Engineer: The target is a HIT domain-containing protein from Pseudomonas, possibly just one domain of it, and the binder is a nanobody.

Target sequence: MFALDSRLQQDTLPVGDFPLCRLVLMNDAQYPWFILVPRRDEISELFQLDTDDQQQLWQETTALAEMLKDTFGADKMNVATLGNMVSQLHMHVIVRRCGFHADSDTHSTHIRTV

Starting nanobody: QVQLQESGGGLVQAGGSLRLSCAGSGRTSSIYIMAWFRQAPGKEREFVSSILLGYGPTVYRDSVKGRFTIARDNAANAVYLQMNSLKPEDTAVYYCAAKDRETRQYYWGQGTQVTVSS

Here is the predicted structure of the unmutated complex.
């Protein structure tokens, strides 16, 4: 039975489900920071997913990244999987946008990669 | 190849609700993102909401989150935008857009006017 790691559950807001992945959004991040978690038990590494799931994960990741780039007008999408604190396999999809300040009024927000 | 038709716009008082719909026709099998944008007079077009077709995840502009809901009606091959708690600043022409997986191009509807009076 799939369960989201408790640290991910604590630090994120639910967004929805893809066919394979649960999609969550990081709380209180300075920039849009989404996470995809394949709903498979006992998976901590990409190579532990079977070939069909690896392809599905990539399709869901790239579809999400493209939508988010368009949505937020991002300059760059950063995609990574990192397991330093949470061993459950998860894919970061992070929006990066460099703001441009055209005058003395600075309403823009710079979005930085993690 | 893809034709989009918006409907449901109109005049409504602040606090009211409207439901916009966007029906797609033509070659729709490769459309994977549908979205709503809006443009007020003298302003740049801005994103409102989007949905990944087939999968379901949705994204909203912060200023409309909790008030607007995008949803797909698979039976009608249509996308809806339910707009609640409308404010005068929501006044704009609302455009439906669809992104084609193969061409990577957005196709746009003609727009529907939404006017929110105080």
């Amino acid at each position: 039975m799939f369960a989201l790691d408790s640290r991910l559950q604590q630090d994120t807001l639910p967004v929805g489900d893809f066919p394979l992945c649960r999609l969550v959004l990081m709380n209180d991040a300075q920039y849009p920071w989404f996470i995809l978690v394949p709903r498979r038990d006992e998976i901590s590494e990409l190579f532990q997913l079977d070939t069909d799931d690896q392809q599905q994960l990539w399709q869901e990741t790239t579809a999400l990244a493209e939508m988010l780039k368009d949505t937020f007008g991002a300059d760059k999408m950063n995609v990574a999987t990192l397991g330093n604190m949470v061993s459950q396999l998860h894919m970061h999809v992070i929006v990066r946008r460099c703001g441009f300040h055209a005058d003395s009024d600075t309403h823009s927000t710079h979005i930085r990669t993690v | 190849q893809v034709q989009l038709q918006e409907s449901g716009g109109g005049l409504v008082q602040a606090g009211g609700s409207l439901r916009l719909s966007c029906a797609g026709s033509g070659r729709t099998s490769s459309i994977y993102i549908m979205a709503w944008f809006r443009q007020a007079p003298g302003k740049e077009r801005e994103f409102v909401s989007s949905i990944l077709l087939g999968y379901g995840p949705t994204v909203y502009r912060d200023s409309v989150k909790g008030r607007f809901t995008i949803a797909r009606d698979n039976a009608a091959n249509a996308v809806y935008l339910q707009m609640n708690s409308l404010k005068p600043e929501d006044t704009a022409v609302y455009y439906c857009a669809a992104k084609d997986r193969e061409t990577r191009q957005y196709y746009w509807g003609q727009g529907t006017q939404v006017t929110v009076s105080s």

Where is the site?

Analyst: It lies mostly on the target's helical stretch from Gln56 to Phe72, with nearby strand residues and the loop residues Phe18 and Pro19. Numbering runs sequentially along each chain, without an antibody scheme. Every structure and binding outcome here is a computed prediction, not a measurement.

Engineer: The binder's Val59, in CDR2, rests against the target's Met67 and Phe72. What is the expected effect of V59W?

Analyst: It is expected to diminish binding greatly. The variant has no reliable placement on the target, perhaps because tryptophan is too bulky for the space valine fills.

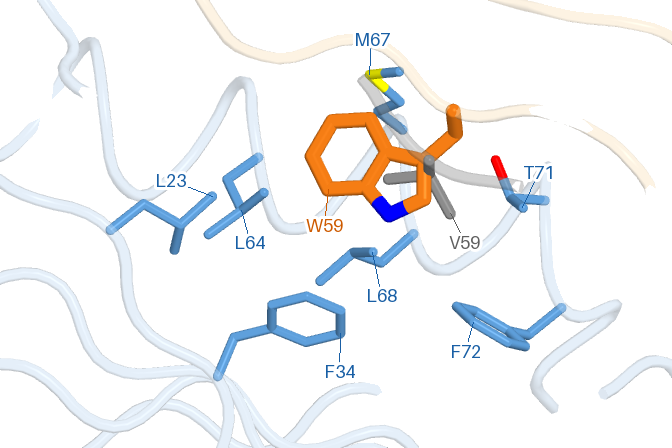
V59W among target residues including Met67 and Phe72, with the old side chain gray, the new one orange and the target's residues blue. Throughout, dashed lines are the polar contacts of just the one model drawn; the text follows the consensus of the predictions, so the two can differ.

Engineer: Tyr55, in CDR2, lies against the target's Phe18 and Pro19. Is it correct to say that Y55A outperforms the running best?

Analyst: No, it is predicted to underperform, and its position on the target becomes uncertain. Alanine probably cannot cover that hydrophobic loop as a ring does.

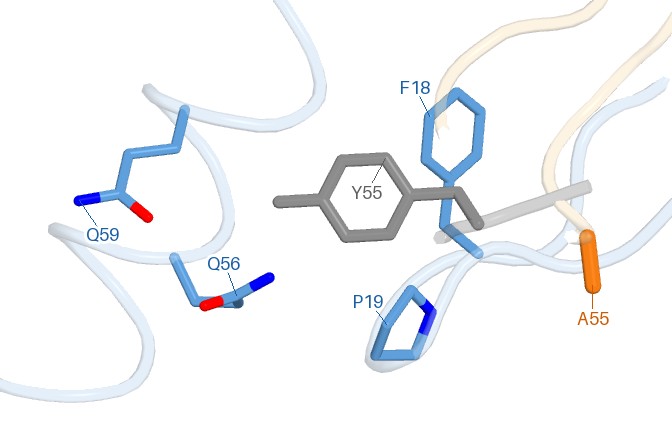
Y55A laid onto the earlier design's pose, near the target's Phe18 and Pro19.

Engineer: Ser50, in CDR2, touches the target's Met67 and hydrogen-bonds to its Thr71. Is S50I predicted to bind more strongly?

Analyst: No, far more weakly, and no dependable binding arrangement emerges. Isoleucine lacks the hydroxyl and may crowd a spot suited to something small.

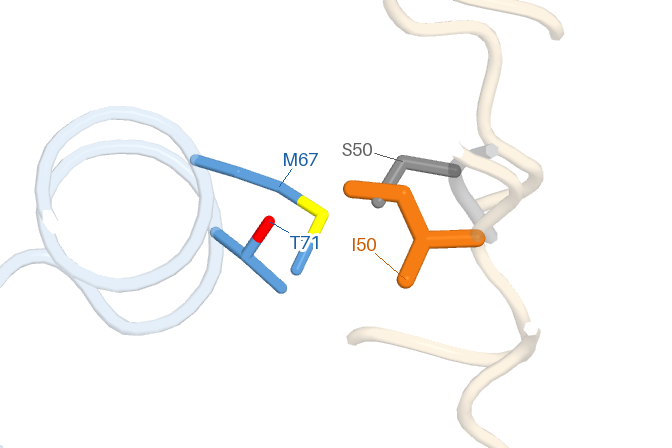
S50I beside the target's Met67 and Thr71.

Engineer: Lys99, in CDR3, leans on the target's Glu66 and forms salt bridges with it and Asp70. What does K99V do to binding?

Analyst: It weakens predicted binding and leaves the docking in doubt. A short, neutral valine cannot pair with those acidic residues, which likely explains the loss.

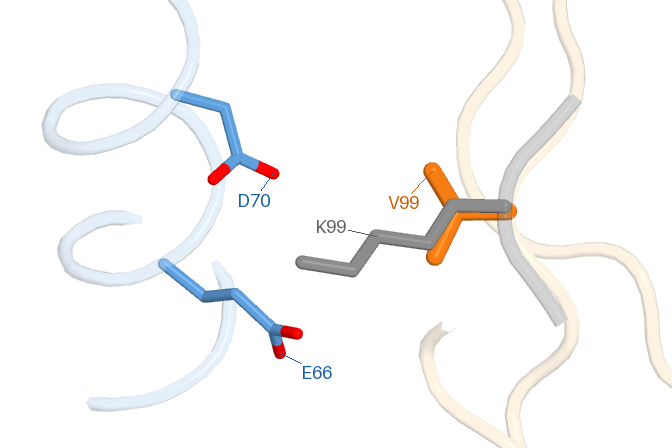
K99V laid onto the earlier design's pose, near the target's Glu66 and Asp70.

Engineer: Pro57, in CDR2, contacts the target's Phe18 and Leu23. Will P57V let the binder engage more strongly?

Analyst: Yes, much more strongly in the prediction, and this variant becomes the running best. Val57 keeps Phe18 but loses Leu23, so its contacts don't explain the gain. Valine may relieve proline's backbone constraint while still offering a hydrophobic surface.

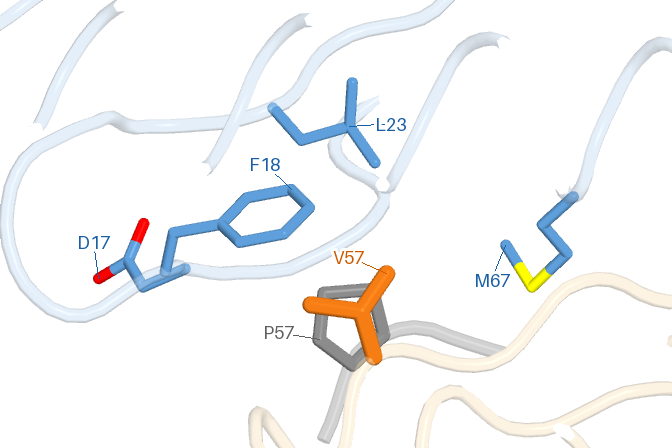
P57V with the target's Asp17, Phe18, Leu23 and Met67.

Engineer: With Val57 carried forward, take Tyr106 in CDR3, which lies against the target's Asp70 and hydrogen-bonds to it. Is Y106L something I'd regret ordering?

Analyst: Probably; predicted binding gets far worse, with no trustworthy fit to the target. Leucine offers neither the flat ring nor a hydrogen-bond donor for the carboxylate, and both may matter.

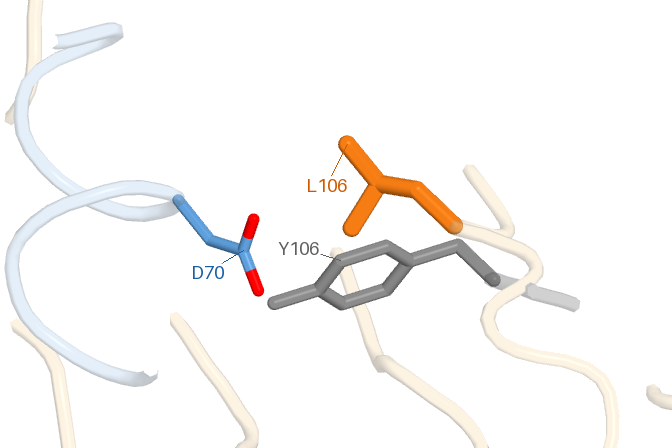
Y106L beside the target's Asp70.

Engineer: In the running best, the binder's Ser50 touches just the target's Met67. What is the expected effect of S50I on this background?

Analyst: It is expected to diminish binding sharply. Ile50 contacts the target's Met67 and Thr71, yet touching more does not mean fitting better. Both results at this position suggest that the larger, nonpolar side chain is poorly accommodated.

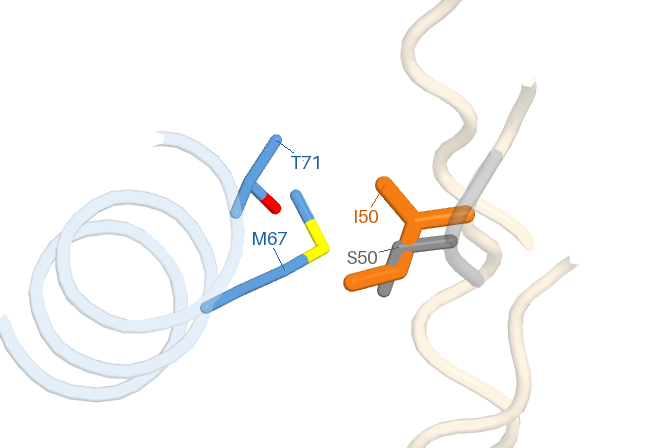
S50I on the Val57 background, with the target's Met67 and Thr71.

Engineer: Arg104, in CDR3, forms a salt bridge with the target's Glu66. Is it correct to say that R104P outperforms the running best?

Analyst: No, it is predicted to underperform badly. Pro104 makes no lasting contact with the target. Losing the charge pair is a likely cause, though proline could also distort the loop.

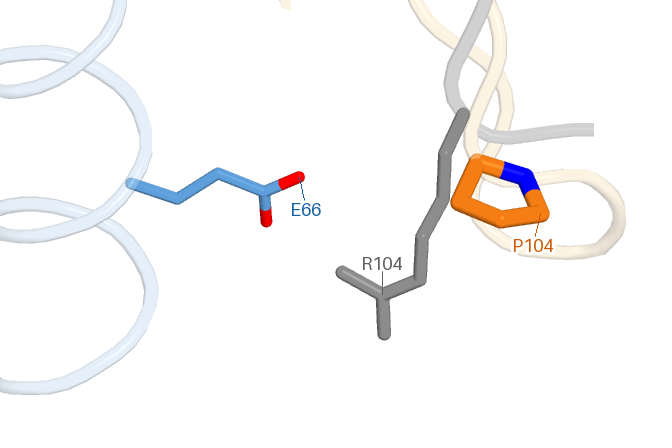
R104P near the target's Glu66.

Engineer: Thr58, in CDR2, only grazes the target's Val15. Is T58A predicted to bind more strongly?

Analyst: Yes, it appears to, and it joins P57V in the running best. Ala58 still just brushes Val15, but the binder's neighboring Val59 gains contact with the target's Phe34. The benefit may be indirect, with a smaller side chain letting this segment settle against the target.

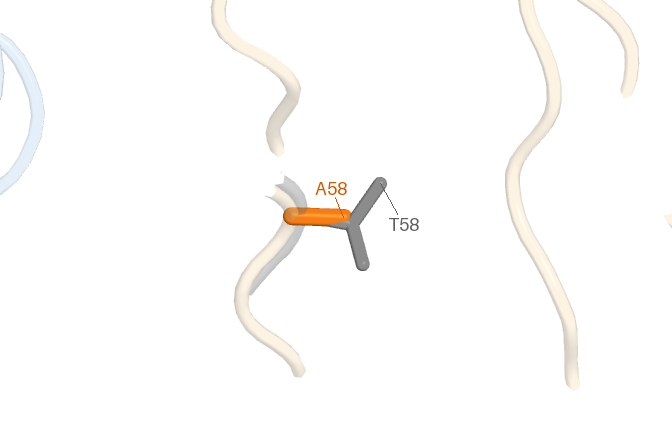
T58A, with no target residue close enough to be drawn.

Engineer: Ser30, in CDR1, has no consistent contact with the target. What does S30R do to binding?

Analyst: Nothing notable; predicted binding holds steady, and Ser30 stays. Arg30 finds no regular partner either, so the added charge presumably has little to act on.

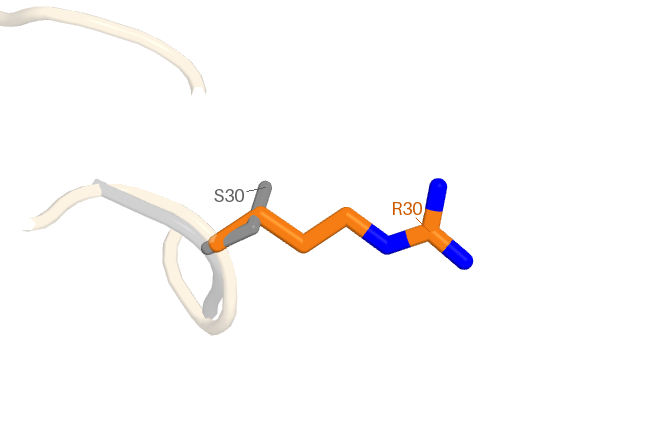
S30R, with no target residue near enough to appear.

Engineer: The binder's Tyr55 now spans the target's Phe18, Pro19, Glu60 and Ala63. Will Y55K let it engage more strongly?

Analyst: No, far less strongly by prediction, and the complex has no well-defined arrangement. Lysine could in principle pair with Glu60, but a thin, charged chain seems a poor substitute for a broad ring on this largely nonpolar patch.

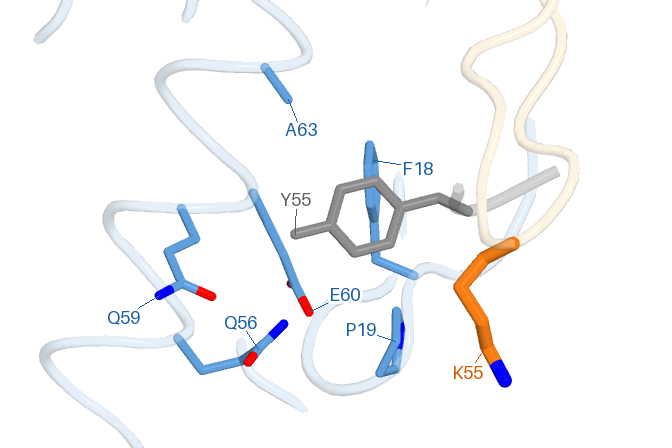
Y55K laid onto the earlier design's pose, near target residues including Phe18, Pro19, Glu60 and Ala63.

Engineer: Gly54, in CDR2, makes no persistent target contact. Is G54E something I'd regret ordering?

Analyst: Not really; predicted binding is about the same, and the running best keeps Gly54. Glu54 stays clear of the target, which may be why it is tolerated. The binder's Tyr55 loses its contact with the target's Ala63, at no evident cost.

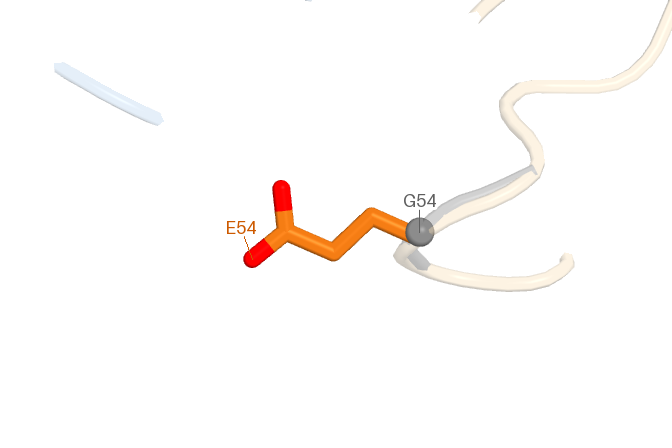
G54E, with no target residue within drawing range.

Engineer: Glu102, in CDR3, also lacks a regular partner on the target. What is the expected effect of E102D?

Analyst: It is expected to have essentially no effect, so Glu102 remains. Asp102 keeps the charge and likewise forms no stable contact, so the interface probably changes little.

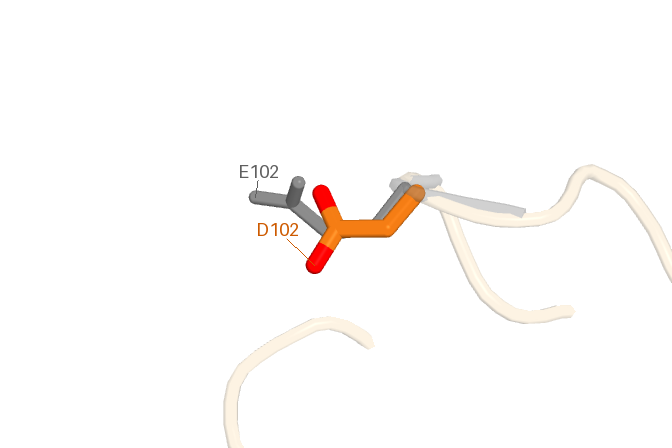
E102D, with no target residue close enough to show.

Engineer: Leu52, in CDR2, nestles against the target's Phe18, Ala63 and Met67. Is it correct to say that L52V outperforms the running best?

Analyst: No, it is predicted to fall far short. Val52 retains only Met67. Valine is hydrophobic too, but apparently lacks the reach to bridge the target's loop and helix.

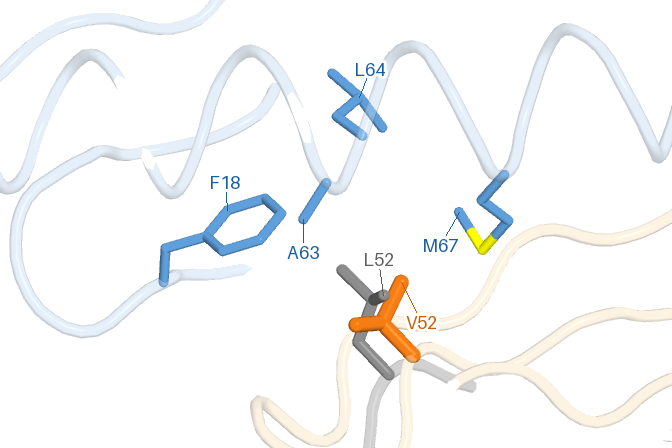
L52V with the target's Phe18, Ala63, Leu64 and Met67.

Engineer: The binder's Val57 sits against the target's Phe18. Is V57S predicted to bind more strongly?

Analyst: No, much more weakly, and its placement becomes unreliable. Serine also lacks proline's constraint, so backbone freedom alone seems insufficient. Proline and valine both offer Phe18 a nonpolar surface that serine largely lacks.

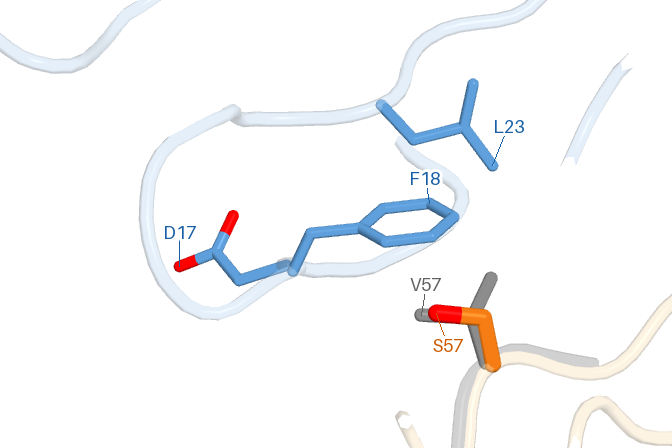
V57S with the target's Asp17, Phe18 and Leu23.

Engineer: Back at the binder's Tyr55, which covers the target's Phe18, Pro19, Glu60 and Ala63, what does Y55G do to binding?

Analyst: It greatly weakens predicted binding, with no convincing docked position. Glycine removes the side chain and may loosen the loop. Together with alanine and lysine, it points to a need for the large aromatic surface.

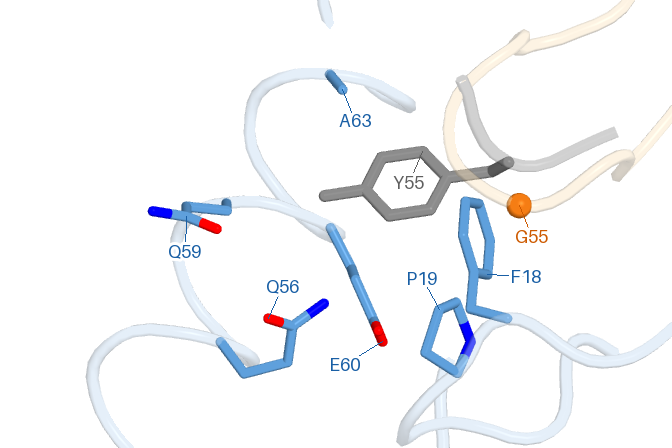
Y55G near target residues including Phe18, Pro19, Glu60 and Ala63.

Engineer: Returning to the binder's Leu52, which meets the target's Phe18, Ala63 and Met67, will L52P give stronger engagement?

Analyst: No, the predicted engagement is far weaker, and where the variant sits is unclear. Like valine, proline probably cannot reach across the patch, and it may also bend the CDR2 backbone.

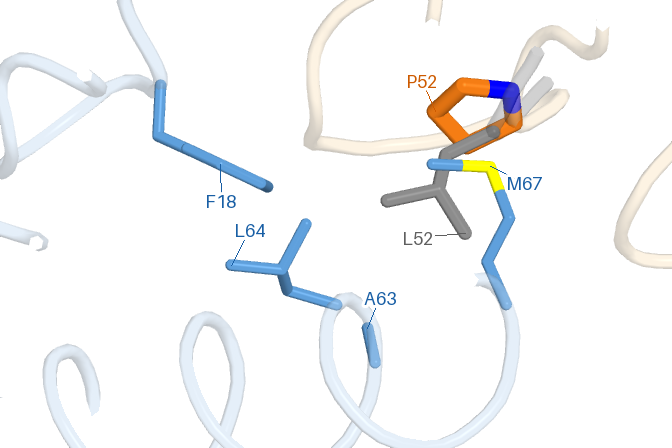
L52P laid onto the earlier design's pose, near the target's Phe18, Ala63, Leu64 and Met67.

Engineer: The binder's Tyr106 still rests on the target's Asp70 and hydrogen-bonds to it. Is Y106F something I'd regret ordering?

Analyst: Probably; predicted binding gets worse. Phe106 stays against Asp70 but loses the hydrogen bond, and the binder's Lys99 gains a packing contact with Asp70 without making up the difference. This suggests the hydroxyl matters. The larger loss with leucine, on an earlier background, hints that the ring helps too.

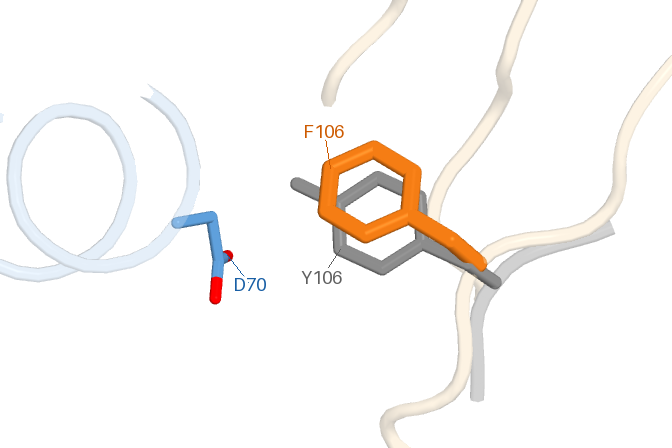
Y106F beside the target's Asp70.

Engineer: Which design is best overall?

Analyst: The one carrying P57V/T58A. It is predicted to bind far better than the starting nanobody, and its interface is modeled with confidence.

Final sequence: QVQLQESGGGLVQAGGSLRLSCAGSGRTSSIYIMAWFRQAPGKEREFVSSILLGYGVAVYRDSVKGRFTIARDNAANAVYLQMNSLKPEDTAVYYCAAKDRETRQYYWGQGTQVTVSS

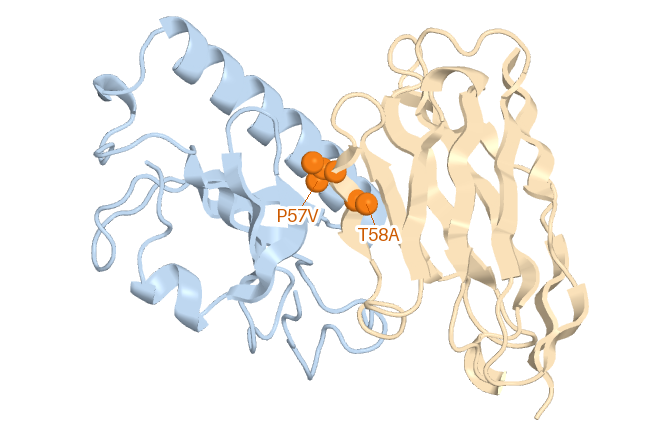
The whole final complex, with the target pale blue, the binder pale orange and the side chains that differ from the start as orange spheres.

Engineer: What does this target want from a binder?

Analyst: The predictions favor closely fitted hydrophobic groups from CDR2. That means tyrosine at binder position 55 over the target's Phe18 and Pro19, leucine at 52 spanning Phe18, Ala63 and Met67, valine at 57 against Phe18, and valine at 59 against Phe34, Met67 and Leu68. Small residues suit positions 58 and 50, where serine hydrogen-bonds to the target's Thr71 in the final model.

For the target's acidic Glu66 and Asp70, they favor positive charges and a hydrogen-bonding ring, supplied by the binder's Lys99, Arg104 and Tyr106. The binder's Tyr32, Ile33 and Phe47 also contact the target's Glu66, Met67 and Thr71 respectively, though no variant tests them.

The mutations at binder positions 30, 54 and 102 make little predicted difference. The changes to avoid are added bulk at 50 or 59, shorter side chains at 52, loss of the ring at 55, a small polar residue at 57, and removal of the charges or hydroxyl facing the target's acidic patch.